The target is a bacterial protein containing an NAD(P)-binding domain, and the sequence used here may be only part of it. The site spans a helix, a beta strand and the loop that follows the strand.

Target sequence: MKIAVVAANGKAGKLITNEAVKRDYDVTAIVRHKNQTEASQVLQKDLYDLTAQDLKNFDIVVDAFGVWDPADMGLHESSLMHLADCLSATNTQLFVVGGGW

The binder is a nanobody, which starts as: QVQLVESGGGSVQAGGSLRLSCAASGVTSSIHYMGWFRQAPGKQREFVAAIMWRSGTPYYADSVKGRFTITRDNAKNTMYLQMDSLKPEDTAVYYCNALVRLSPYLFRAYWGQGTQVTVSS

Residues are numbered sequentially along each chain, without an antibody numbering scheme. Every structure and binding outcome here is a computational prediction, not a measurement.

At the start, the nanobody's framework and CDR1 loop lie against the target's helix, while its CDR3 loop forms backbone hydrogen bonds with target L94, V96 and G98. Each mutant is built on the running best and compared with it.

The first mutant is L99S, in CDR3, where the leucine rests against target V96. With this mutation, the binder is predicted to bind less strongly. No reliable bound arrangement emerges, but a small polar serine is probably a poor partner for a hydrophobic valine.

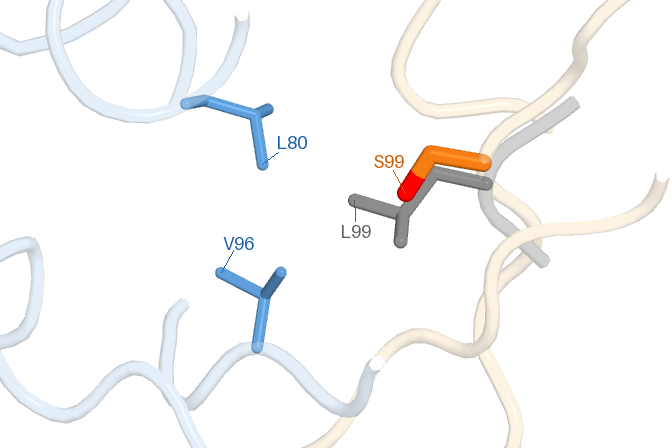
L99S near target L80 and V96, with the old side chain in gray, the new one in orange and target residues in blue. In every panel, a dashed line is a polar contact in that particular model; some don't hold up in repeat predictions, and the text doesn't count them.

R108G removes a CDR3 side chain that hydrogen-bonds to target Q93 and lies against F95. Of the two designs, the running best is the better predicted binder. The mutant cannot be placed with confidence. Glycine may cost both the side-chain contacts and some stiffness in the segment that pairs with the target's strand.

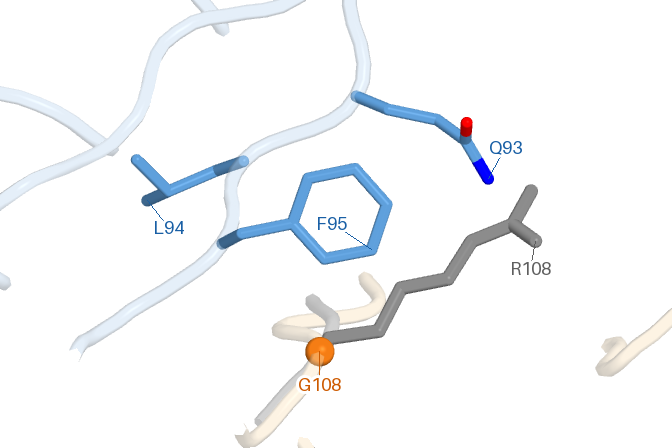
R108G beside target Q93, L94 and F95.

Y33T changes a CDR1 tyrosine that touches L80 and M81 on the target's helix. Should the binder carry it, its affinity is expected to fall. The new contacts are uncertain, though threonine may be too short and polar to cover this greasy patch.

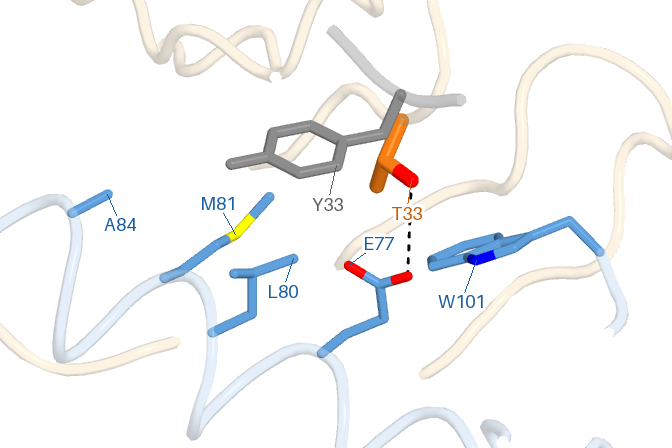
Y33T with target E77, L80, M81, A84 and W101.

Y33I+L99F+F107L revisits two of those positions and adds another in CDR3. Binder Y33 touches the helix, L99 touches target V96, and F107 pairs its backbone with target V96 while contacting V96, G98 and W101. This combination is predicted to bind more strongly, and it becomes the running best.

Binder F99 now reaches target L80, M81, A84, L94 and V96, bridging helix and strand. I33 keeps target M81, and L107 keeps both its backbone bond and its contact with target V96. A larger ring filling a hydrophobic hollow is a plausible explanation, but the three mutations arrive together, so none can claim the credit alone.

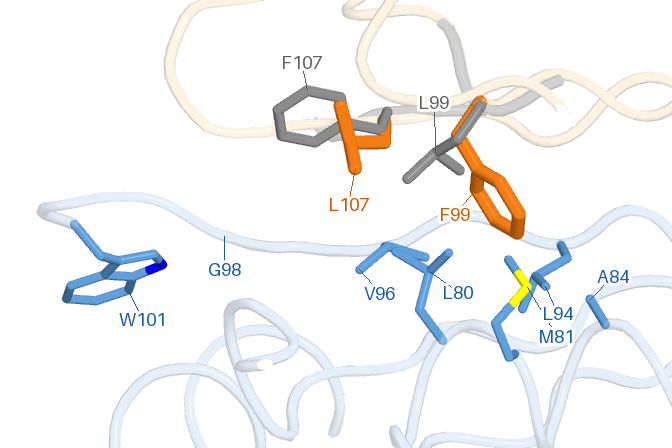
F107L and L99F among target L80, M81, A84, L94, V96 and W101.

L107V shortens the leucine that has just settled against target V96. The running best is by far the better predicted binder, and the mutant has no dependable modelled position. Valine usually suits a beta strand, so its shorter reach or its branching close to the backbone may be the trouble.

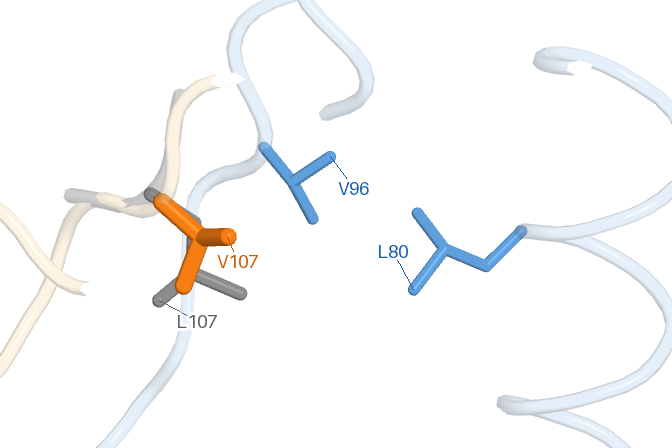
L107V near target L80 and V96.

M52R alters a CDR2 methionine that has no consistent target contact in the running best. Predicted affinity rises, and the mutation is carried forward. The arginine makes no consistent contact at this stage either, so the contacts do not explain the gain.

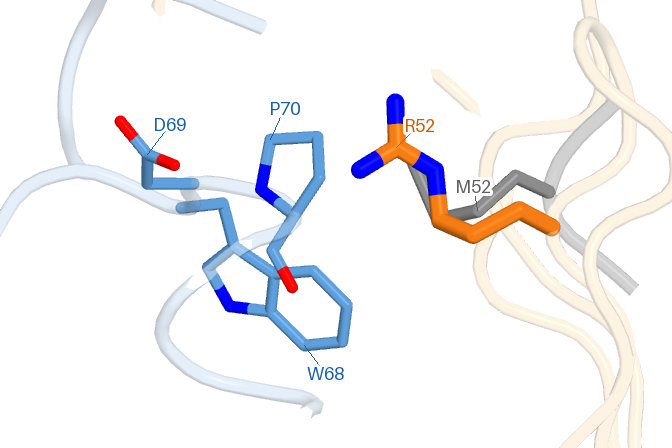
M52R with target W68, D69 and P70.

N97Y+R101Q+Y105N falls entirely within CDR3. N97 grazes target M81 and A84, R101 leans on target W101, and Y105 bonds through its backbone to target G98 while covering G98 and G99. So changed, the binder is predicted to bind about as strongly, and the running best stays.

Y97 touches target M81, Q101 still meets target W101, and N105 keeps the backbone bond to target G98 and adds a side-chain bond. Elsewhere, binder R45 gains hydrogen bonds while binder L102 loses target F95. The gains and losses may simply cancel.

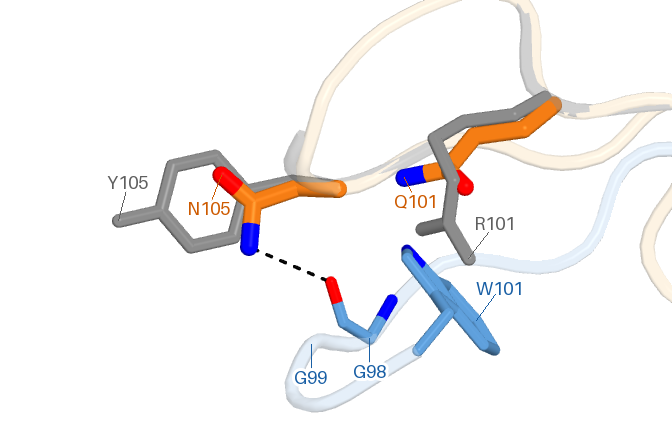
Y105N and R101Q beside target G98, G99 and W101.

A50I+L106F+L107D changes a CDR2 alanine that brushes target M81, a CDR3 leucine on target F95, and its neighbor, which now touches target V96 and W101. Of the two designs, the running best is predicted to bind much better. No trustworthy complex emerges for the mutant. Placing aspartate among hydrophobic residues is a likely cost, though this mutant cannot separate it from the other mutations.

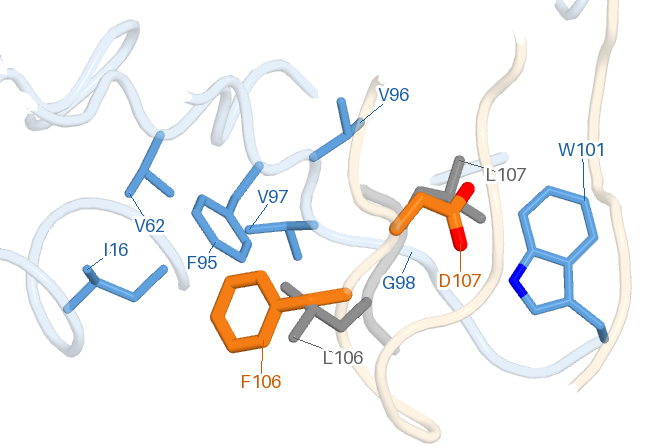
L106F and L107D with target F95, V96, V97 and W101.

L107I swaps the leucine against target V96 and W101 for its isomer. Affinity is expected to fall. I107 keeps the backbone bond and the contact with target W101, but its side chain no longer rests on V96, and binder I33 and Y105 lose contacts too. Since size is unchanged, shape probably matters: isoleucine, like valine, branches right next to the backbone.

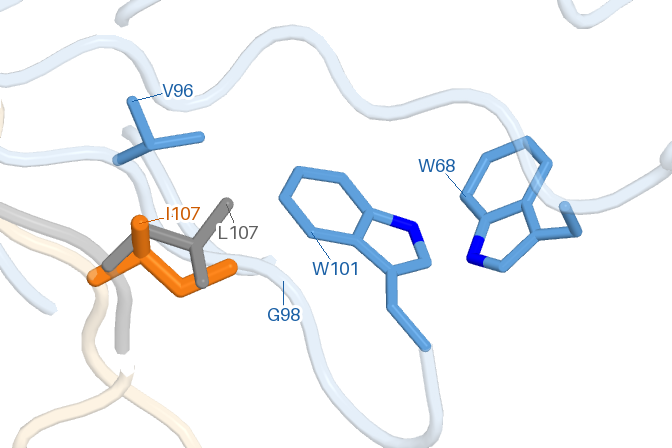
L107I among target W68, V96, G98 and W101.

F99A+S103R+Y105I changes three CDR3 residues: the ring bridging helix and strand, a serine at the edge of target W101, and the tyrosine over target G98 and G99. The result is predicted to bind far less strongly, and its placement is unresolved. Losing the ring could leave a hydrophobic gap, although the other two mutations may contribute.

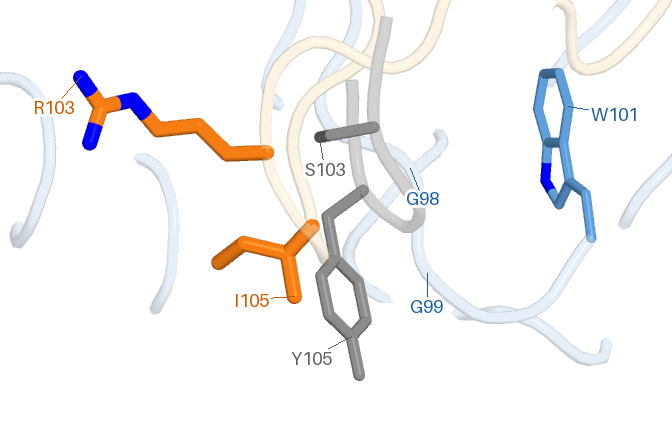
Y105I and S103R near target G98, G99 and W101.

A109L enlarges a CDR3 alanine that touches target L94 and pairs with its backbone. Here the mutant is the better predicted binder, and it becomes the running best. L109 keeps both interactions and also reaches A84 on the target's helix. The extra hydrophobic packing seems to outweigh contacts lost by binder framework residues R45 and W111.

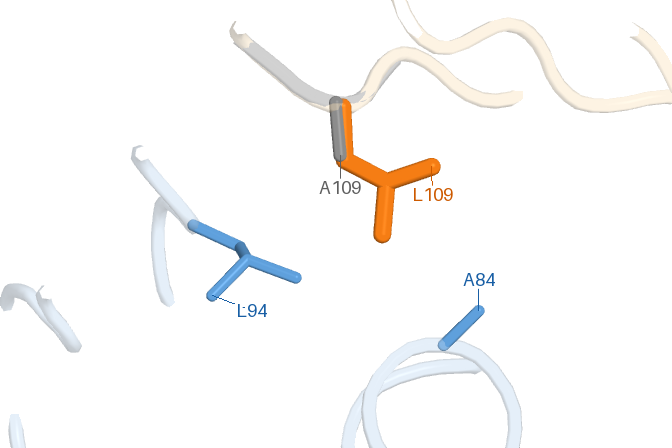
A109L with target A84 and L94.

L107D now comes alone, replacing the leucine on target V96 and W101. Should the binder carry it, its predicted affinity drops sharply. The backbone bond survives, but the side chain touches neither residue, and binder F99 loses target L94. New contacts elsewhere do not compensate. Backbone pairing is apparently not enough when a charged group occupies this nonpolar spot.

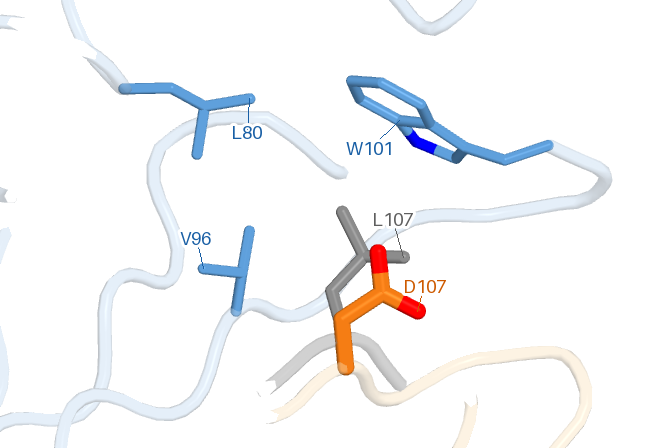
L107D near target L80, V96 and W101.

L102I+Y105R+L107V changes a CDR3 leucine that skims target F95, the tyrosine on target G98, and the leucine on target V96 and W101. This binder is predicted to bind much less strongly.

I102 settles against target F95, and both backbone bonds remain. However, R105 no longer lies over target G98, and V107 touches target W68 and W101 while losing its packing against V96. That loss echoes the other replacements of L107 and may explain much of the drop, but its share is not isolated here.

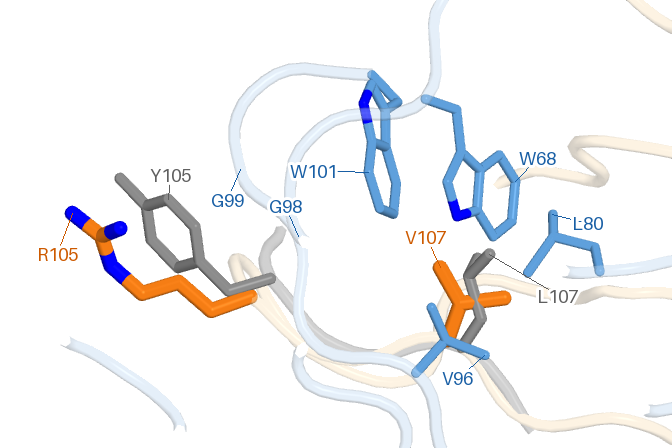
L107V and Y105R with target W68, V96, G98 and W101.

N97G removes the side chain of an asparagine at the base of CDR3 that only just reaches target A84. The running best wins this predicted comparison by a wide margin. G97 has no stable target contact, yet so small a loss hardly explains the result. Glycine may instead loosen the base of the loop.

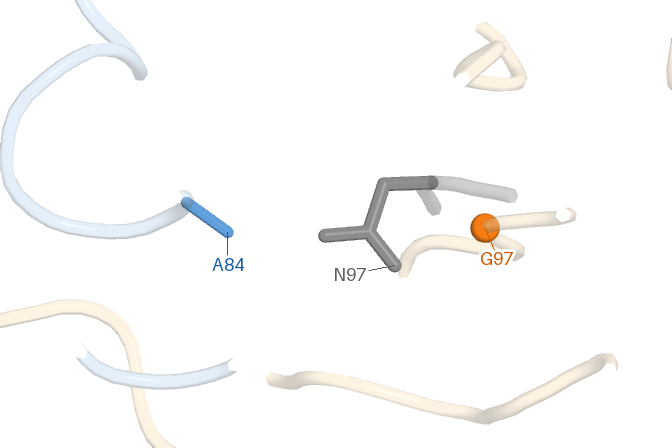
N97G near target A84.

A50H puts a larger, polar ring in place of the CDR2 alanine that brushes target M81. Computed affinity rises, and this mutant becomes the running best. H50 hydrogen-bonds to target E77 and sits against E77 and M81. Binder H32 also gains a hydrogen bond to target H76, and binder R54 one to the backbone of target W101. Histidine probably suits this part of the helix because it can serve both an acidic and a hydrophobic neighbor.

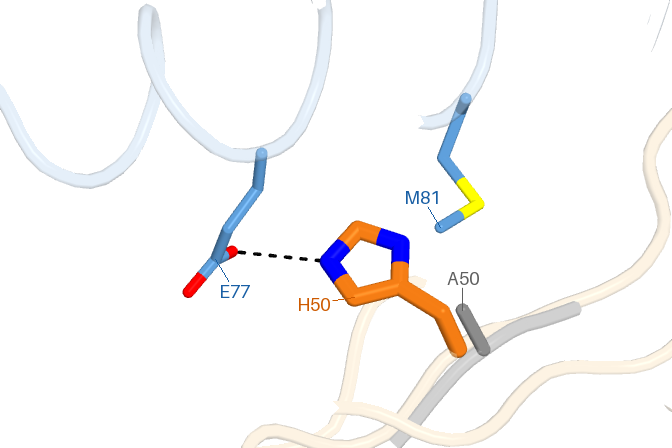
A50H beside target E77 and M81.

L106P replaces the CDR3 leucine lying on target F95. With proline there, the binder is predicted to bind far less strongly. P106 still touches target F95, but binder Y105 loses its backbone bond and packing with target G98, and binder R54 loses its bond to target W101. Proline's constrained backbone likely distorts the pairing next to it.

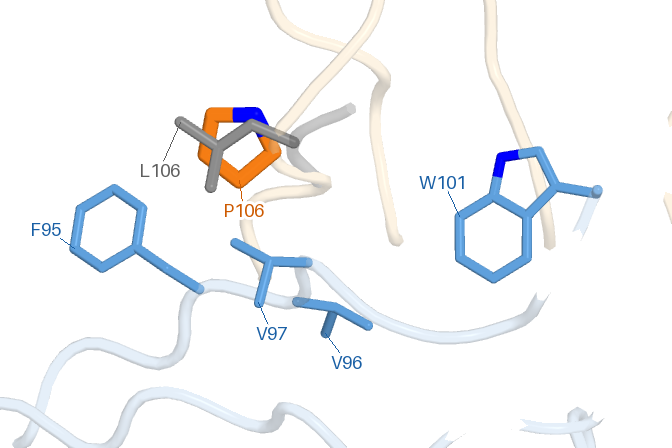
L106P with target F95, V96, V97 and W101.

The best design overall carries Y33I+A50H+M52R+L99F+F107L+A109L. It is predicted to bind far better than the starting nanobody, and its interface is modelled with confidence. In this complex, binder R52 touches target M73 and forms a salt bridge with target E77, contacts that were not evident when it was introduced.

Final sequence: QVQLVESGGGSVQAGGSLRLSCAASGVTSSIHIMGWFRQAPGKQREFVAHIRWRSGTPYYADSVKGRFTITRDNAKNTMYLQMDSLKPEDTAVYYCNAFVRLSPYLLRLYWGQGTQVTVSS

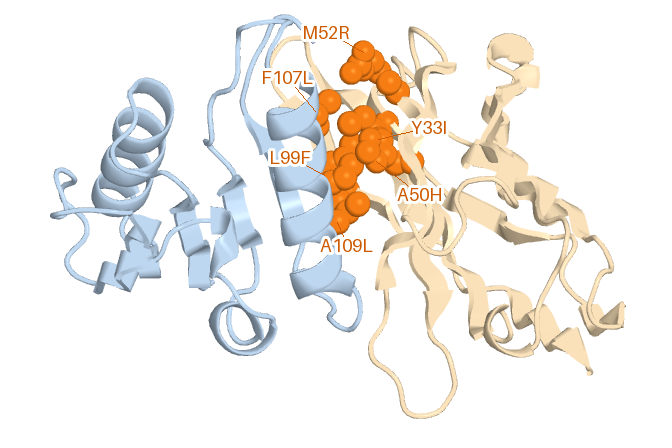
The whole final complex, with the target in pale blue, the binder in pale orange and side chains that differ from the start as orange spheres.

Against this target, the predictions favor a CDR3 that runs along the strand, with the backbones of binder positions 105, 107 and 109 bonded to target G98, V96 and L94. They also favor hydrophobic side chains between helix and strand: phenylalanine at 99 and leucine at 107 and 109. Position 107 is particular about shape, with leucine preferred to isoleucine and strongly preferred to valine. Binder L106 and R108 cover target F95, and R108 also bonds to target Q93.

Along the helix, the favored design has a sizeable hydrophobic residue at binder position 33 against target M81, with histidine at 50 and arginine at 52 as polar partners for target E77. Binder framework residues F37, F47 and W111 add further packing. The predictions argue against small side chains at binder position 99, threonine at 33, aspartate or beta-branched residues at 107, glycine at 97 or 108, and proline at 106.